# Fitting a nanobody to Shufflon protein B

A surface that mixes aromatic rings, small nonpolar groups, hydroxyls and a positive charge asks two things of a binder: cover the greasy parts closely, and give the polar parts suitable partners. This site on Streptomyces Shufflon protein B poses that problem across several strands and a loop.

Target sequence: MRVVESSEVTIPPAAGGYPGRAVAVAECPAGETRTGGGAVVTAGNSYADRYHLTASAPISGERWWAFATNSDPSNAGTLKAYAICAKVVKNPTLTTP

Starting nanobody: QVQLQESGGGVVGPGGSLRLACAFSGRTSSVFYVAWFRQTPGEERDFVAAIDLVGGSTSYGDFVEGRFTITRDNAKNTVNLQMNFLKPEDTADYYCAAESLDGTPGELDYWGQGTQVTVSS

Predicted complex (target, then binder):
């Protein structure tokens, strides 16, 4: 089991009332199954309540997606998505140390 | 793919109202963000209003000043823009655009053809 990160995506500043927006997608390698995921939004300043994670959910193709918005007029934030990936094992053998 | 079609444009006197609709079809379940823009000839597009179809939040361009309201109708796959107290300055082509999981992340890849709004003095 491992965690796969998306690239870090910039959530640009808002302009003219139009919010900054970003989408991040993490994808499991071939042969692995997505078993979970998550996301993190990092604010560009001390006004963290201007940066919103609005979606974090599974999508097809063994991926996890995230969507974030930014109402700050001057500072960008960042968004990352994570997929938790596991290799499929038929009839696994449980071994106790 | 997602297809967008605007409707509801027309000619109205100052202070009048219009209701624009943006209908989307095709792979509609993957649409998560819809925005309205407007453009006058020779000018860049201006942001009018947007709605986040996941979280439900709305945003408006500064010039809107509370006169417009964006809403969604999930049953009809439409997003509506109620435009009140229209001014001659609101005369423009109005375009809806959408972001979808089937498109390029972070971009409004799908655009309608536009609907003309004319506010005659």
């Amino acid at each position: 089991m491992r965690v796969v990160e998306s690239s870090e995506v910039t959530i640009p500043p808002a302009a003219g009332g139009y919010p900054g927006r970003a989408v991040a997608v993490a994808e499991c390698p071939a042969g692995e199954t997505r078993t979970g995921g998550g996301a993190v939004v990092t604010a560009g300043n001390s006004y963290a309540d201007r940066y919103h994670l609005t979606a974090s959910a599974p999508i097809s193709g063994e991926r996890w997606w995230a969507f974030a918005t930014n109402s700050d007029p001057s500072n960008a934030g960042t968004l990352k998505a994570y997929a938790i990936c596991a290799k499929v094992v038929k009839n696994p053998t449980l071994t106790t140390p | 793919q997602v297809q967008l079609q605007e409707s509801g444009g027309g000619v109205v006197g100052p202070g009048g109202s219009l209701r624009l609709a943006c209908a989307f079809s095709g792979r509609t379940s993957s649409v998560f963000y819809v925005a309205w823009f407007r453009q006058t000839p020779g000018e860049e597009r201006d942001f009018v209003a947007a709605i986040d179809l996941v979280g439900g939040s709305t945003s408006y361009g500064d010039f809107v000043e509370g006169r417009f309201t964006i809403t969604r109708d999930n049953a009809k796959n439409t997003v509506n823009l109620q435009m009140n107290f229209l001014k001659p300055e609101d005369t423009a082509d109005y375009y809806c655009a959408a972001e979808s999981l089937d498109g390029t992340p972070g971009e409004l890849d799908y655009w309608g053809q536009g609907t003309q709004v004319t506010v005659s003095s």

All structures and binding effects here come from computation rather than measurement. Numbering runs sequentially along each chain, with no antibody scheme. Each round tests one nanobody mutation against the reference, the best design so far.

## Round 1: S59Y

Against the reference, the S59Y variant loses on predicted affinity. The binder's S59, in CDR2, rests against the target's P19. Tyrosine keeps that contact and also reaches the target's T69, forming a hydrogen bond. These added contacts do not explain the loss, and serine stays.

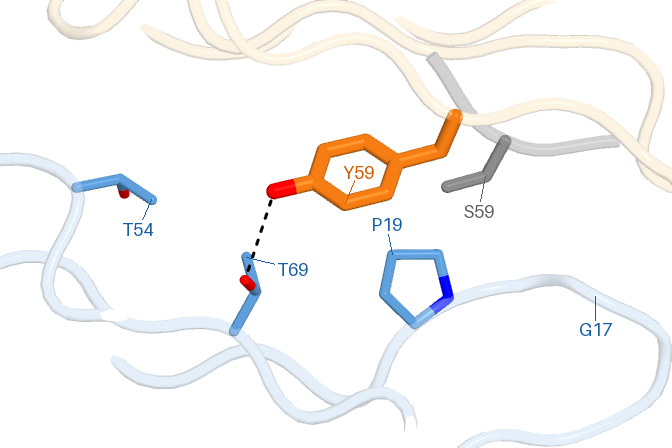
S59Y near target G17, P19, T54 and T69, with the old side chain gray, the new one orange and target residues blue. The close-ups each come from a single predicted structure, whose polar contacts are dashed; some don't hold up in repeat predictions, and the text doesn't count them.

## Round 2: G106W

The predicted verdict on G106W is greatly reduced binding. In CDR3, the binder's G106 hydrogen-bonds through its backbone to the target's R21. With tryptophan, no reliable complex emerges, perhaps because its double ring cannot fit there. Glycine stays.

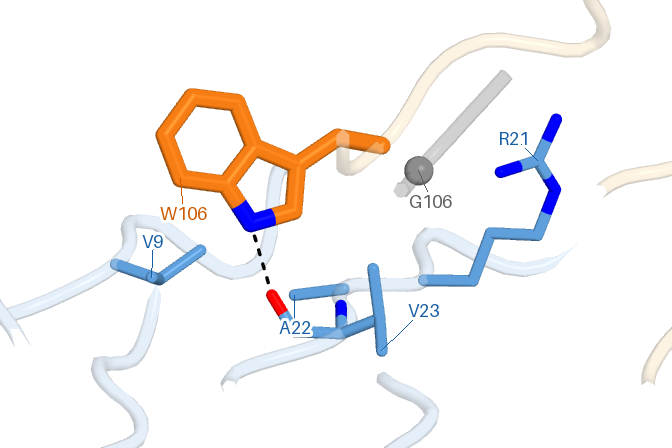
G106W beside target V9, R21, A22 and V23.

## Round 3: G55E

Swapped into the reference, G55E is expected to impair binding. The binder's G55, in CDR2, has no consistent target contact, whereas glutamate leans against the target's T54. The loop may need glycine's small size or backbone freedom more than this contact, and the mutation is dropped.

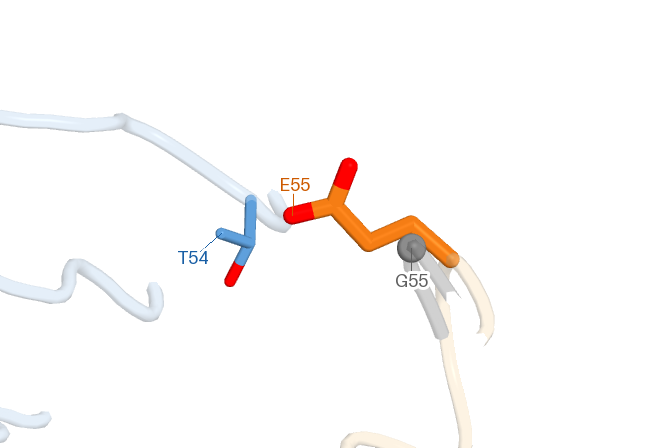
G55E beside target T54.

## Round 4: D52Y

The expected effect of D52Y is that binding gets much weaker. The binder's D52, in CDR2, hydrogen-bonds to the target's T54, a natural pairing of carboxylate and hydroxyl. Tyrosine replaces the short acid with a bulky ring, and the complex cannot be modelled with confidence. Aspartate stays.

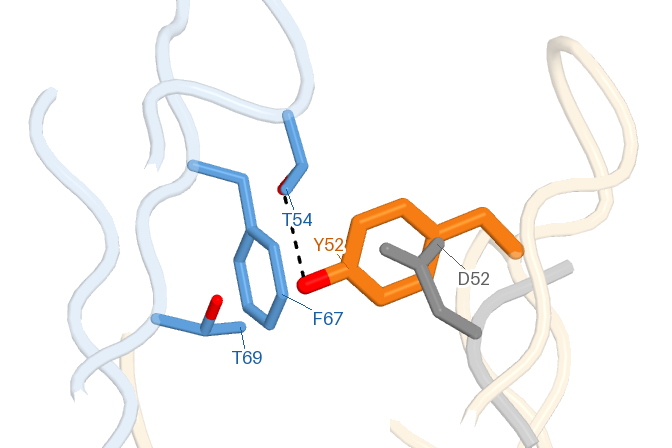
D52Y among target T54, F67 and T69.

## Round 5: D52E

The D52E variant loses to the reference on predicted affinity. Glutamate preserves the hydrogen bond and lies against the target's T54 and F67, while the binder's L101 gains contact with the target's I59. Since the charge is unchanged, the extra methylene may simply fit less well. Aspartate is retained.

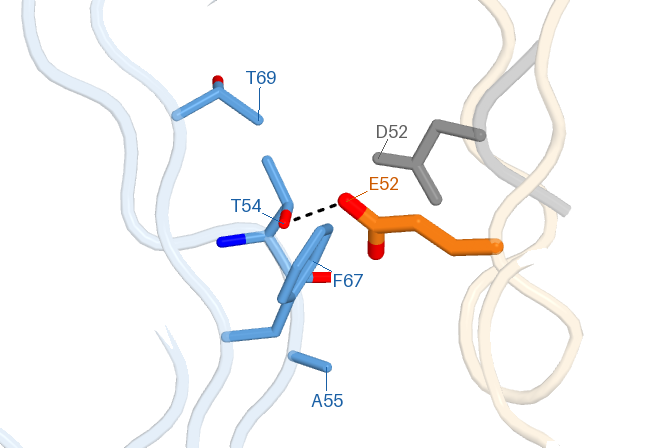
D52E among target T54, A55, F67 and T69.

## Round 6: L108P

The predicted verdict on L108P is improved binding. Leucine and proline at this CDR3 position both only graze the target's Y18 and R21. The difference appears nearby, where the binder's E99 now nestles against R21 as well as forming a salt bridge with it. Proline restricts the backbone and may steady the loop in a useful shape. L108P joins the reference.

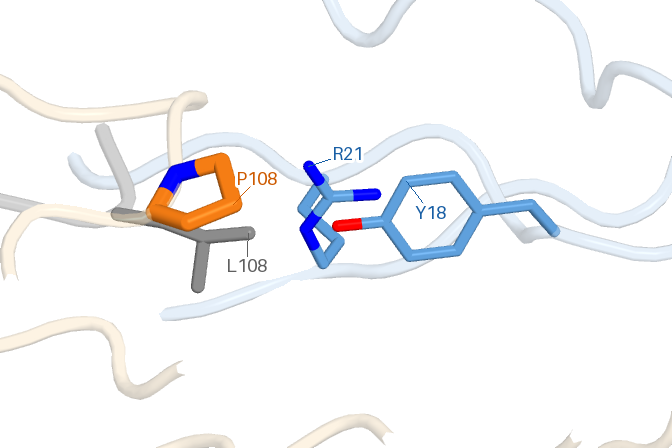
L108P near target Y18 and R21.

## Round 7: V54Y

Introduced into the new reference, V54Y leaves predicted binding essentially unaltered. The binder's V54, in CDR2, sits against the target's A55 and W65, and tyrosine does the same. There seems to be room for a ring but little reward for it, so valine stays.

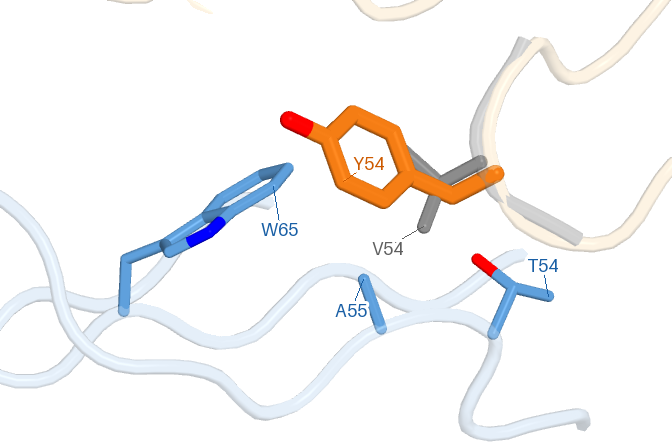
V54Y near target T54, A55 and W65.

## Round 8: D52F

With D52F, binding is predicted to get much weaker. In the current reference, the binder's D52 touches the target's T54 and F67 and hydrogen-bonds to T54. Phenylalanine cannot make that bond and gives no dependable complex. All three replacements suggest a snug polar site suited to aspartate, which stays.

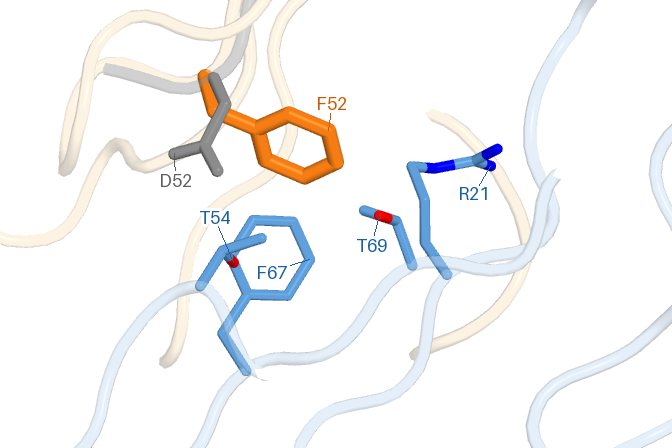
D52F laid onto the earlier design's pose, with target R21, T54, F67 and T69.

## Round 9: P105L

Against the reference, the P105L variant ties on predicted affinity. The binder's P105, in CDR3, covers the target's V23, and leucine takes over that contact. Either nonpolar side chain appears sufficient, and proline is kept.

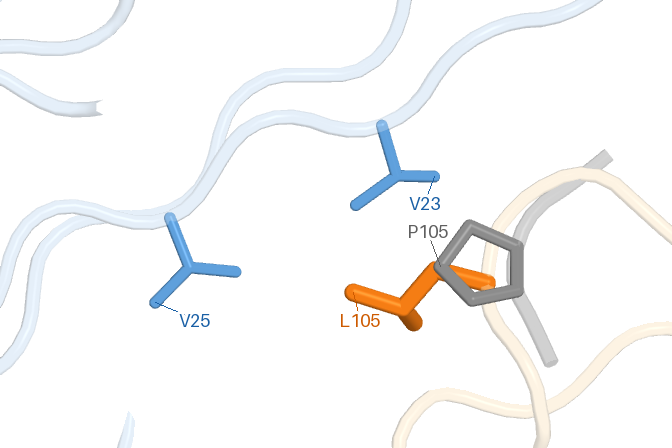
P105L beside target V23 and V25.

## Round 10: G106N

The computed verdict on G106N is essentially unchanged binding. Asparagine keeps glycine's backbone hydrogen bond to the target's R21, adds one to R21's own backbone, and touches both R21 and the target's P12. The cost of stripping water from the amide may offset these gains. Glycine stays.

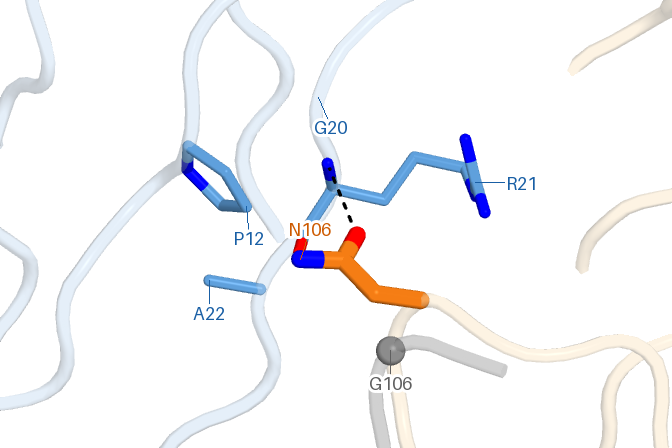
G106N near target P12, G20, R21 and A22.

## Round 11: E99R

Placed in the reference, E99R is predicted to impair binding severely. The binder's E99, in CDR3, lies against the target's R21 and forms a salt bridge with it. Arginine reverses the charge, plausibly turning attraction into repulsion, and no trustworthy complex results. Glutamate stays.

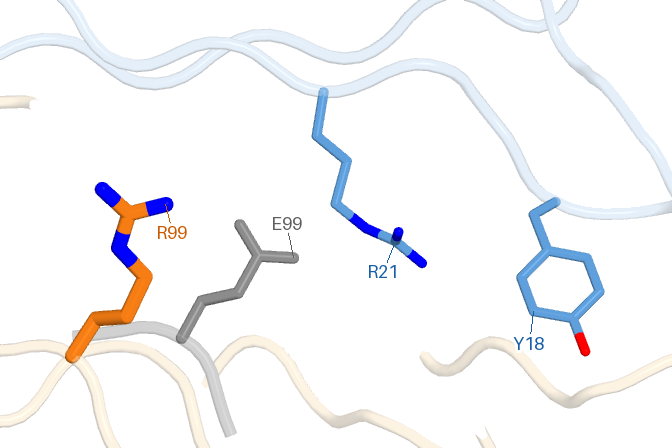
E99R near target Y18 and R21.

## Round 12: G55F

The predicted effect of G55F is that binding gets much weaker. The binder's G55 only brushes the target's T54, yet phenylalanine leaves the complex without a well-defined arrangement. Both an acid and a ring fare worse here, pointing to limited space or a backbone shape that favors glycine. G55 remains.

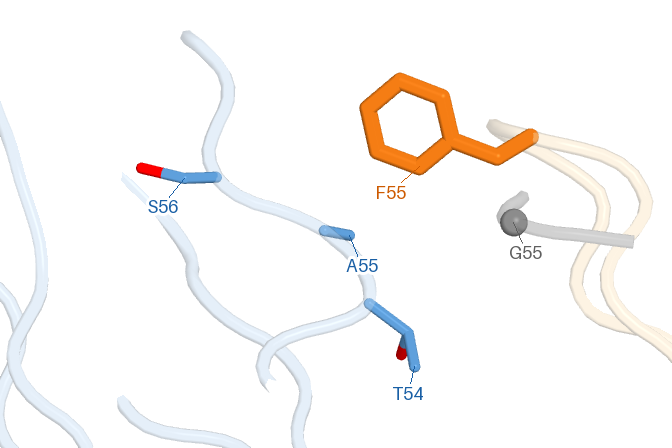
G55F beside target T54, A55 and S56.

## Round 13: G106P

The G106P variant ties with the reference on predicted affinity. Proline, which has no backbone NH, loses glycine's hydrogen bond to the target's R21 and makes no lasting target contact. That bond therefore seems dispensable, and tryptophan's bulk remains a plausible explanation for round 2. Glycine is kept.

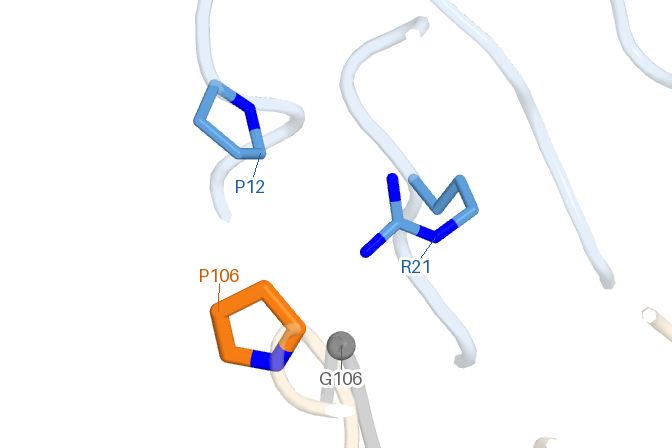
G106P near target P12 and R21.

## Round 14: Y33R

For Y33R, the predicted verdict is sharply reduced binding. The binder's Y33, in CDR1, lies against the target's R21 and F67, and an aromatic ring suits both a cation and another ring. Arginine, which yields no convincing complex, probably sacrifices that fit while crowding like charges together. Tyrosine stays.

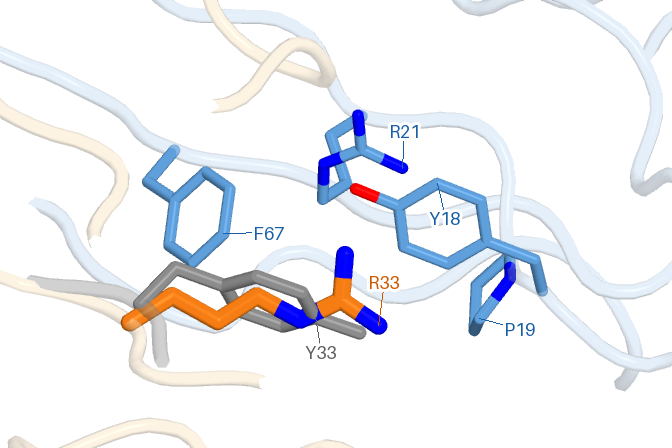
Y33R laid onto the earlier design's pose, with target Y18, P19, R21 and F67.

## Round 15: F32M

Swapped into the reference, F32M is expected to impair binding greatly. The binder's F32, in CDR1, spans the target's V23, W65 and F67, a largely nonpolar patch. Methionine is hydrophobic too, but flexible and without a flat face, and the binder can no longer be placed reliably. The mutation is dropped.

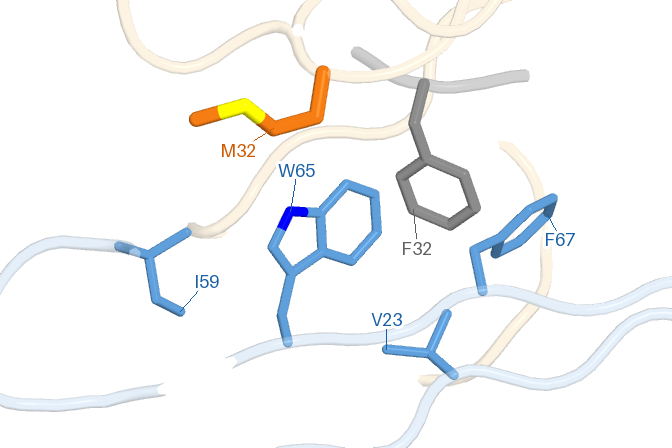
F32M among target V23, I59, W65 and F67.

## Round 16: F32V

Binding is expected to get much weaker with F32V. Valine is probably too short to bridge the target's V23, W65 and F67 as phenylalanine does, and no credible complex emerges. Hydrophobicity alone appears insufficient, so F32 stays in the reference.

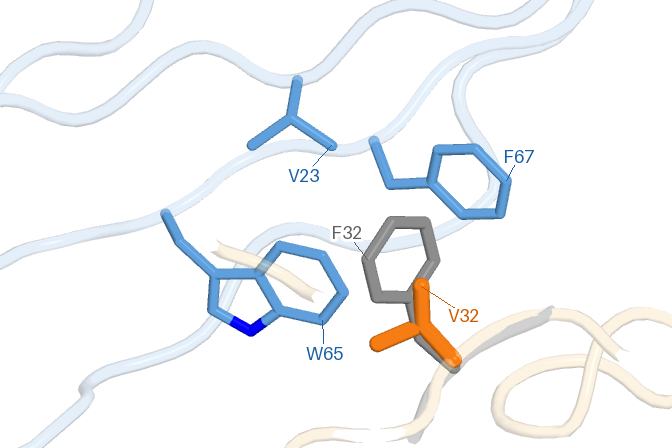
F32V laid onto the earlier design's pose, with target V23, W65 and F67.

## Round 17: F32Y

Against the reference, the F32Y variant wins on predicted affinity. Tyrosine covers the same target residues as phenylalanine: V23, W65 and F67. Keeping the ring probably preserves the fit that methionine and valine lack, though the contacts do not reveal why the hydroxyl helps. F32Y is carried forward.

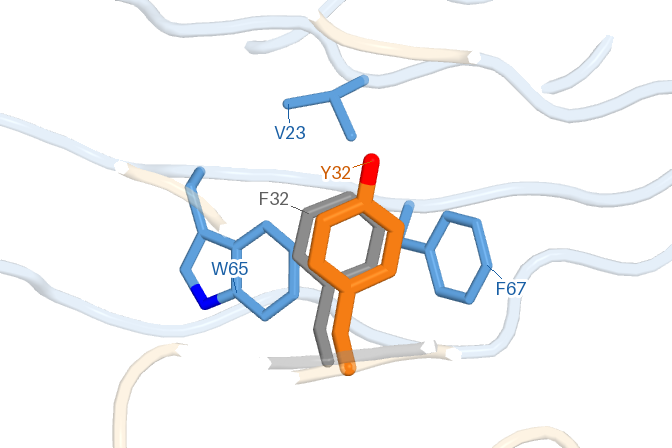
F32Y among target V23, W65 and F67.

## Round 18: S59M

The predicted verdict on S59M is greatly reduced binding. Replacing the binder's serine beside the target's P19 with methionine leaves no reliable complex. Both larger replacements lose, but the bulkier tyrosine loses less, so size cannot be the whole story and a hydroxyl may also matter. Serine stays.

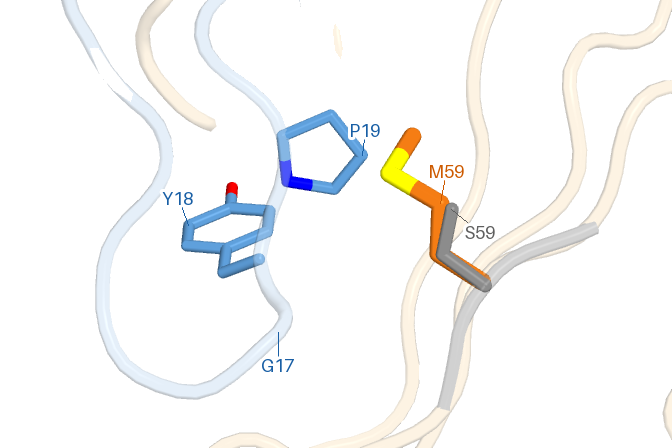
S59M laid onto the earlier design's pose, with target G17, Y18 and P19.

## The final design

The best design combines L108P and F32Y. It is predicted to bind far better than the starting nanobody, and its modelled interface carries moderate confidence.

Final nanobody: QVQLQESGGGVVGPGGSLRLACAFSGRTSSVYYVAWFRQTPGEERDFVAAIDLVGGSTSYGDFVEGRFTITRDNAKNTVNLQMNFLKPEDTADYYCAAESLDGTPGEPDYWGQGTQVTVSS

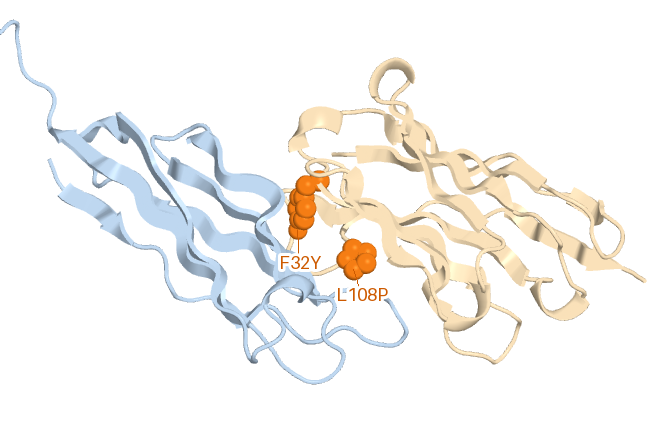
The whole final complex, with the target pale blue, the binder pale orange and the side chains that differ from the start as orange spheres.

## What this target wants from a binder

The predictions favor aromatic rings in CDR1: preferably tyrosine at binder position 32 over the target's V23, W65 and F67, and Y33 against its R21 and F67. They also favor two acids, the binder's E99 paired with target R21 and its short D52 bonded to target T54. Proline at binder position 108 appears to help indirectly.

Around this core, the binder's V54 and P105 supply nonpolar contact and tolerate tyrosine and leucine respectively, while position 106 accepts glycine, asparagine or proline. The binder's framework F37 and F47 meet the target's Y18, and its L101 meets target W65, but these positions remain untested.

The predictions argue against arginine at binder positions 33 and 99, losing the ring at 32, enlarging D52, G55 or S59, and tryptophan at 106. They favor keeping the existing fit of rings and charges over reaching for extra contacts.